A binder for peptidyl-prolyl cis-trans isomerase faces a surface of mixed chemistry, where aromatic and aliphatic side chains lie among charged groups and exposed backbone. It must cover the nonpolar parts without stripping polar groups of water and leaving them unpaired.

The target sequence is: MSTVKNGSSVKVHYRGTLNDGTEFDSSYERGETLDFQVGTGQMIPGFDSGVVGMTAGETKTITIEPEMGYGNVNPQAITEVAKTQFPDDFDFAIGATVHGQGPQGPIMAKILAENPDTIQLDFNHPLAGETLTFEVEMVEIS

The starting design, a 71-residue minibinder, is: QSNFGRPPENAVFVSQSDREAYAEVLRQYYRRIRNDPGLSPADRFRELDILRAMARQSGMAAELREIEREQ

In silico complex, binder last:
Amino acid sequence: MSTVKNGSSVKVHYRGTLNDGTEFDSSYERGETLDFQVGTGQMIPGFDSGVVGMTAGETKTITIEPEMGYGNVNPQAITEVAKTQFPDDFDFAIGATVHGQGPQGPIMAKILAENPDTIQLDFNHPLAGETLTFEVEMVEIS
Amino acid sequence: QSNFGRPPENAVFVSQSDREAYAEVLRQYYRRIRNDPGLSPADRFRELDILRAMARQSGMAAELREIEREQ
């Protein structure tokens, strides 16, 4: 049986989860494999190196620490925004994502706290500070 | 490189009940990720994971899948 090496072309299924069990992505839900050539920089390093040595039909768990993912939380990306910048009927639920438009394009942020006249928003990548766990199924090795 | 990690100066937030406006925000993000010549394939993969996670958390996963299918 072939094993994955640098240079192998592979087709995989995967499921990505966070430490709290939240699934953030799944190739199974999209109904198609993720196809790439190992060792060519097509995938993030932890995913790319993690599949080396796998055989077809094998399932493996690959863990990517924040430093190799989306980085640590940046405190400077957390700021207060006036409630007047939101529509009048806005629900400021803690943990909810807000969406909008800025001068440099679309914006997304998470509500961390509600104060009398402001909302504390976190503009970090939603996966900042998270360890990413991928369960990978090797479908095909070429 | 997305706009994540940098607070905007003059933002206009969309209503939570306006699914069409929300879908347009997702579409603009998707186009930026797909078309940004400065993103490596690995960075593009990571940015798409973020967008998919946000869409799922907001109940917009189906809309994002439609956007992705459009191209």

All structures and binding effects described here are computed, and none is measured. Each candidate is made from the incumbent, the best design so far, and every swap refers to a binder residue.

The first candidate, N10->L, replaces a loop asparagine that rests on target P103. After this swap, the binder is predicted to lose affinity relative to the starting design, which remains the incumbent. No reliable bound arrangement emerges, so the contacts cannot explain the loss.

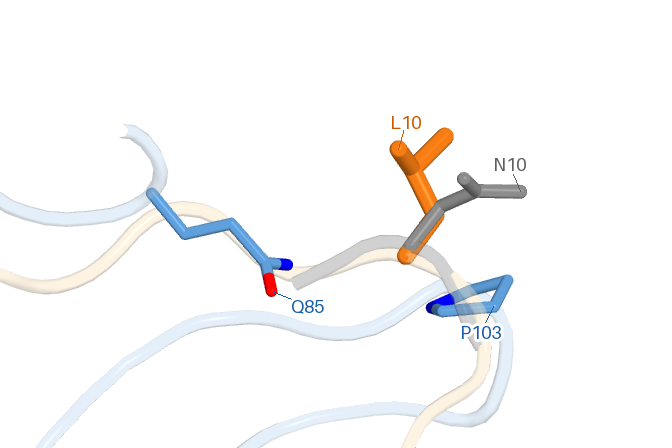
N10->L near target Q85 and P103, with the old side chain gray, the new one orange and target residues blue. Each close-up shows one of several predicted models, with close polar atoms joined by dashes; the text goes by what most predictions agree on, which may be fewer bonds.

In F13->M/F45->V/R56->V, strand residue F13 starts among target Q85, F86, V98, I107 and L121. On helix 2, F45 covers target L34 and M43, while R56 bonds to target E29 and the E23 backbone. All told, the variant is expected to bind more weakly. Its placement is uncertain; lost aromatic bulk and a lost salt bridge are both plausible causes.

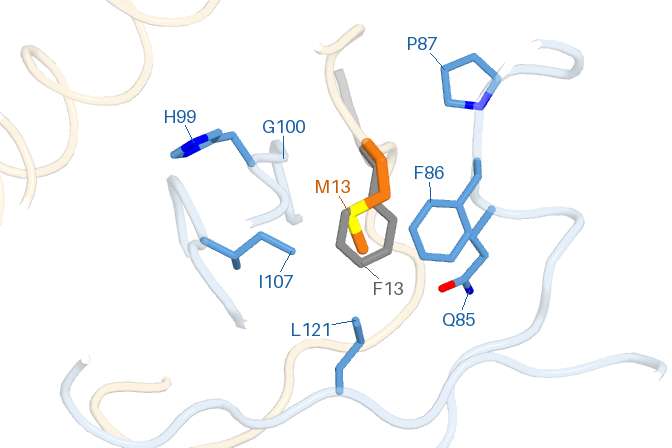
F13->M amid target Q85, F86, I107 and L121.

A42->I enlarges a helix 2 alanine that grazes target G41, Q42 and M43. Computed against the incumbent, the outcome is negative for binding. No dependable complex results, perhaps because a branched side chain cannot fit so near this target loop.

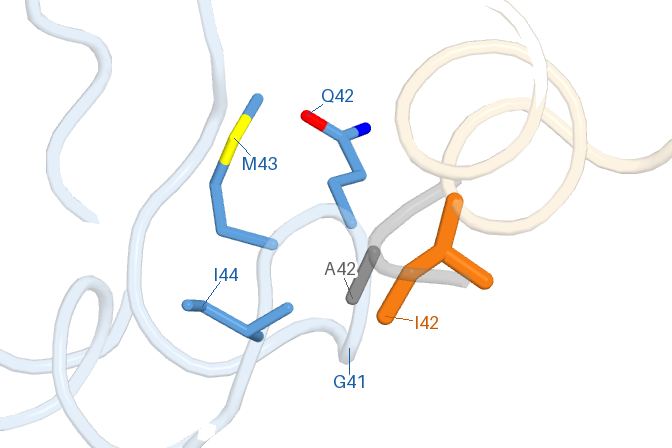
A42->I beside target G41, Q42, M43 and I44.

D49->E lengthens a helix 2 acid lying near the like charge of target D25. Here the prediction is that the variant binds far better, and it becomes the incumbent. E49 hydrogen-bonds to target Y14 and lies against D25 and Y70. The repulsion persists, so the extra reach probably accounts for the gain.

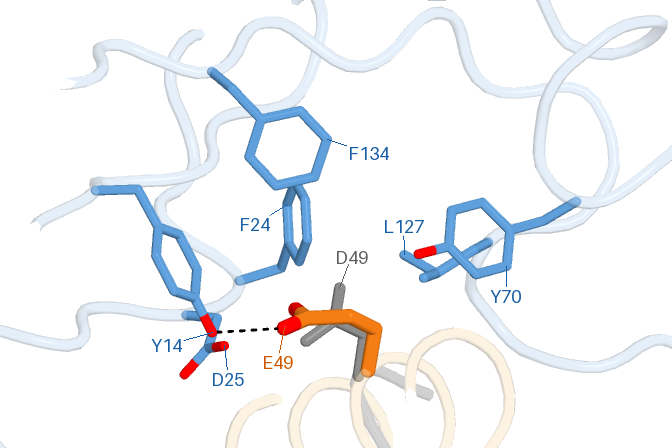
D49->E with target Y14, D25 and Y70.

Y29->F/M54->W alters a helix 1 tyrosine that touches target P106 and bonds to its backbone, and a helix 2 methionine on target M108 and P126. The pair raises predicted affinity and is carried forward. F29 gives up the hydrogen bond but spans target P106, I107 and M108, while W54 adds target T97, A109 and H125. Broader packing seems to outweigh some lost contacts at the binder's N-terminus, though neither swap can be credited alone.

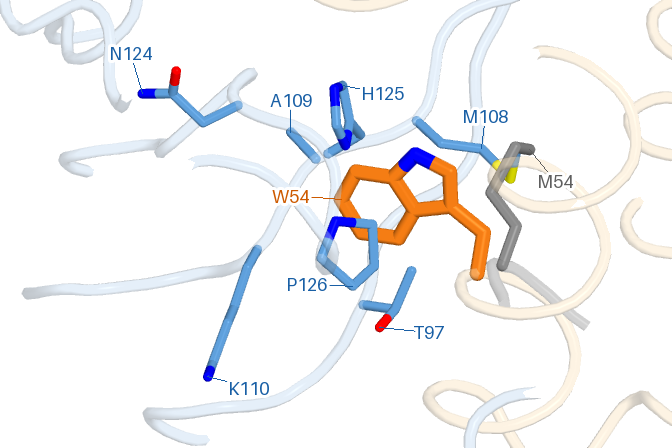
M54->W with target T97, M108, A109, H125 and P126.

A53->F replaces a helix 2 alanine seated on target P126 and L127. After this swap, modelled affinity falls far below the incumbent's. The ring also reaches target F24, but binder A42 loses its backbone bond to target Q42, suggesting that the bulk displaces the helix.

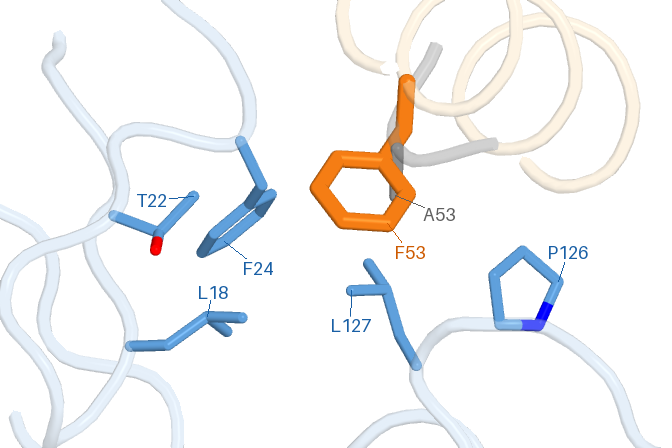
A53->F near target F24, P126 and L127.

S58->R changes a helix 2 serine in contact with target T97. All told, the variant is predicted to bind much more weakly. It cannot be placed with confidence; a long, charged side chain may lack room here.

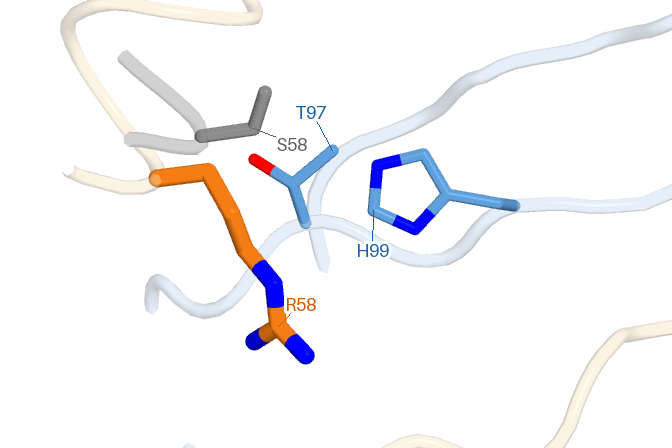
S58->R beside target T97 and H99.

Y22->R exchanges a helix 1 tyrosine that leans on target H99. The computed outcome is positive for binding, and this candidate takes over as incumbent. Arginine leans on the same histidine, so the contacts leave the gain unexplained.

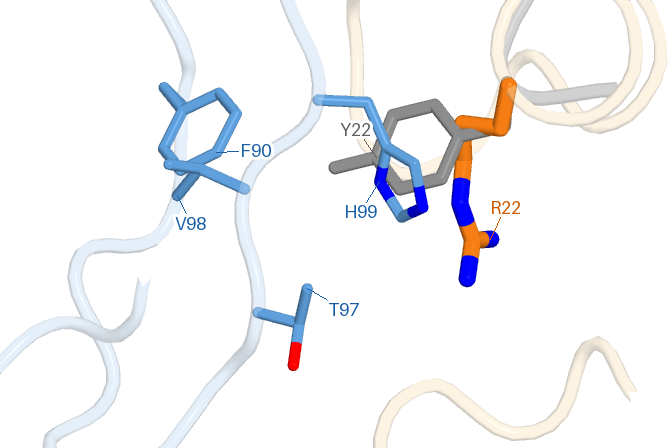
Y22->R with target F90, T97, V98 and H99.

R22->S/V25->Y/Q28->M reworks helix 1, where R22 and V25 meet target H99, and Q28 bonds to target Q101 and touches P106. The upshot is far worse predicted binding. No trustworthy arrangement is found, leaving crowding by tyrosine and the loss of the glutamine's hydrogen bond as conjectures.

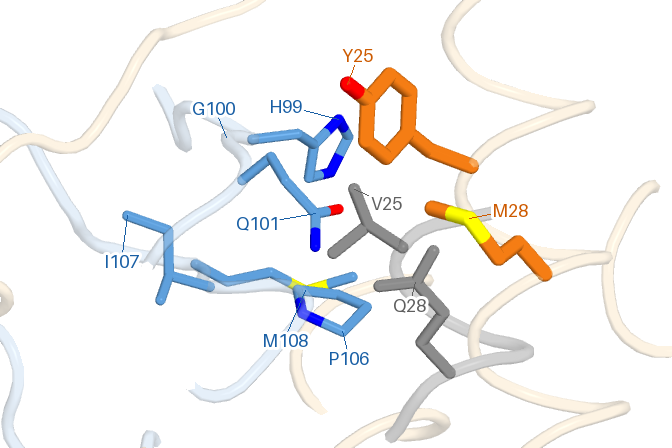
V25->Y/Q28->M near target H99, Q101 and P106.

In N3->F/A11->P/Q57->E, loop residue N3 has no steady partner, the loop backbone at A11 bonds to target Q85, and Q57 in helix 2 bonds to target T97. Together the swaps raise predicted affinity, and all are kept. F3 stays unengaged, P11 only brushes the target, and E57 forms a salt bridge with target K110. That charge pair may help, as may a loop stiffened by proline, but their effects are not separated.

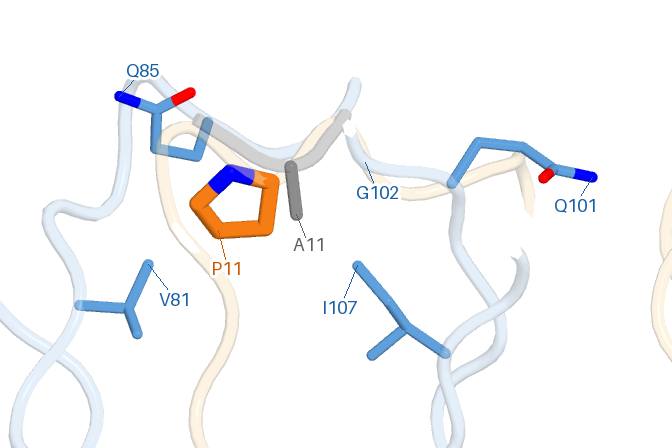
A11->P near target V81, Q85, Q101 and I107.

Q16->Y replaces a loop glutamine that lies on target F90 and D91 and bonds to the D91 backbone. After the swap, predicted affinity is about level with that of the incumbent, which stays. Tyrosine preserves these interactions and adds target A96, apparently to little effect.

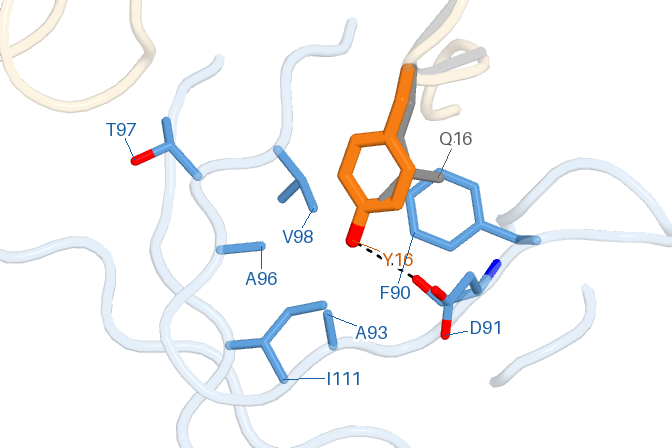
Q16->Y with target F90, D91 and A96.

E9->T/V12->A/S15->T involves the binder's strand and flanking loops. V12 pairs backbone to backbone with target Q101, while E9 skims target G102 and P103, and S15 skims target P87 and D89. All told, modelled binding is far weaker. A12 and T15 have no steady contact, and T9 appears at target M43 and Y70, a different patch, suggesting that the strand has left its site.

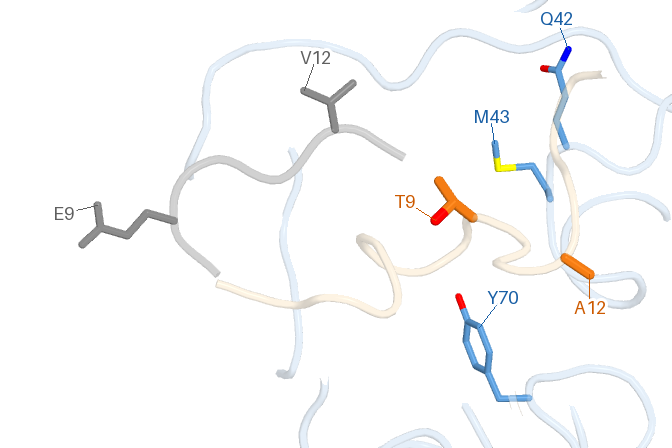
E9->T/V12->A with target Q42, M43 and Y70, the old binder laid onto the new pose.

E49->K reverses the charge of the glutamate that bonds to target Y14 and touches D25 and Y70. The computed outcome is essentially flat, so glutamate is retained. Lysine keeps the bond to target Y14 and forms a salt bridge with D25, but binder P41 and A42 lose their hold on target Q42. Since both long residues outdo aspartate, reach seems to matter more than charge.

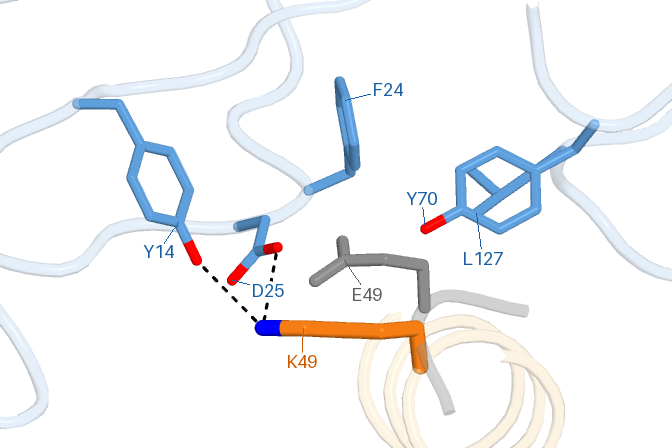
E49->K with target Y14, D25 and Y70.

P11->M/L26->F/E57->I replaces the lightly engaged loop proline, a helix 1 leucine on target M108, and the glutamate paired with target K110. The prediction for this variant is worse binding. M11 meets target V81, I107 and F123, F26 adds target H99, and I57 meets target T97 and P126. This packing may not repay the loss of the salt bridge and of the backbone bond between binder F13 and target Q85.

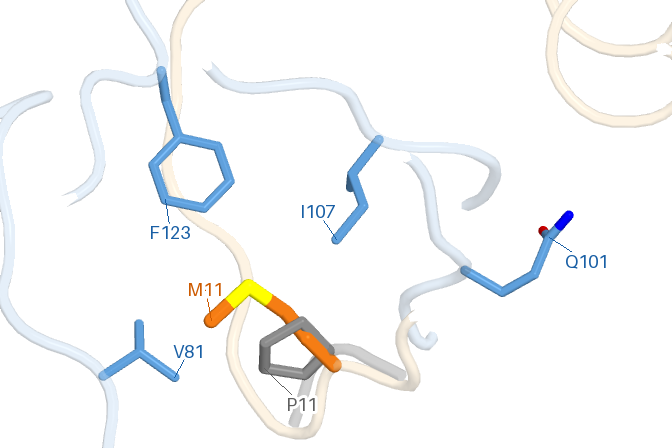
P11->M among target V81, Q101, I107 and F123.

R46->L/I50->M/W54->L alters helix 2. R46 touches target I44 and Y70 and bonds to the G69 backbone, I50 touches target Y70 and H125, and W54 covers the patch around target M108. These swaps sharply lower expected affinity. L46 keeps its packing partners and M50 lies on target H125 and P126, but L54 holds only target M108 and P126. The smaller footprint is one possible cause.

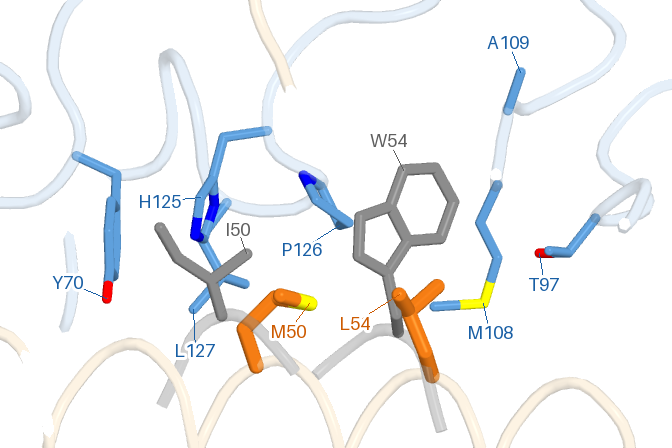
I50->M/W54->L with target Y70, M108, H125 and P126.

R22->F/W54->M changes the arginine on target H99 and the same broadly packed tryptophan. After these swaps, the binder shows a large predicted loss in affinity. F22 still touches target H99, whereas M54 gives up target T97, A109 and H125. Either swap could contribute, since an aromatic residue at binder position 22 has already fared worse than arginine.

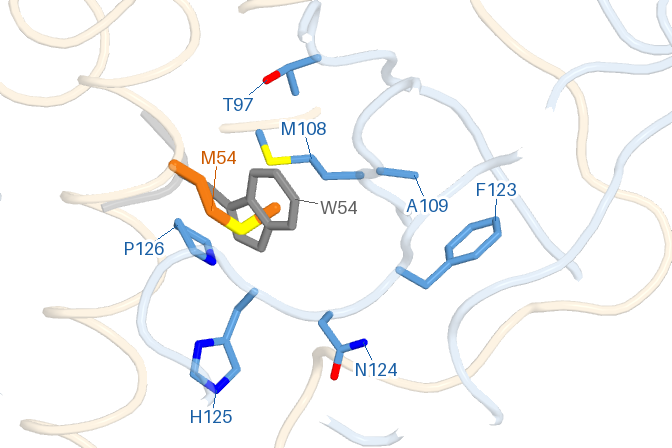
W54->M with target T97, M108, A109, H125 and P126.

In L26->Y/A42->M/F45->Y, L26 starts on target M108, A42 touches target M43 and pairs with the Q42 backbone, and F45 covers target L34, M43 and I44. All told, the variant is predicted to bind far more weakly. Y26 bonds to target H99, M42 enters among target Y14, L34, M43, F47 and F134, and Y45 moves to target R30. Methionine seems to take the ring's place and shift helix 2.

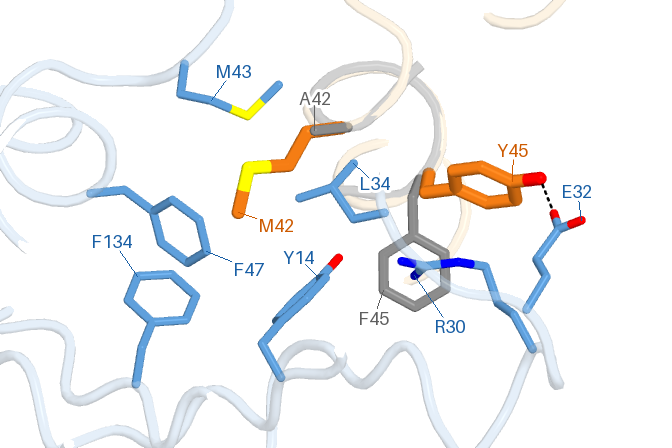
A42->M/F45->Y with target Y14, R30, L34 and M43, the old binder laid onto the new pose.

The best design overall carries N3->F/A11->P/Y22->R/Y29->F/D49->E/M54->W/Q57->E. It is predicted to bind far better than the start, through a confidently modelled interface.

Its sequence is: QSFFGRPPENPVFVSQSDREARAEVLRQFYRRIRNDPGLSPADRFRELEILRAWARESGMAAELREIEREQ

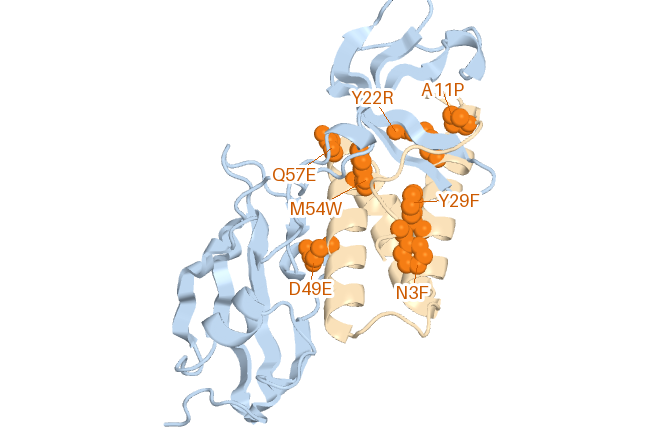
The final complex, with the target pale blue, the binder pale orange and side chains that differ from the start as orange spheres.

The predictions favor a binder whose strand pairs with the backbone of target H99 and Q101, with F13 set against target F86, V98 and L121. On helix 2, the clearest preference is for a long polar side chain at position 49, glutamate or lysine, that reaches target Y14. Around it, the favored design places F45 on target L34 and M43, R46 on target Y70, W54 across target M108 and P126, and E57 beside target K110, although these are tested only in combination. On helix 1, arginine is preferred to tyrosine at 22, and F29 covers target P106 through M108.

The predictions disfavor bulky replacements for the binder's small A42, A53 and S58, leucine at 10, and combinations that shrink its aromatic anchors or disturb its strand. Extra side-chain contacts bring no predicted gain when they come at the cost of the backbone bonds made by binder F13 or A42.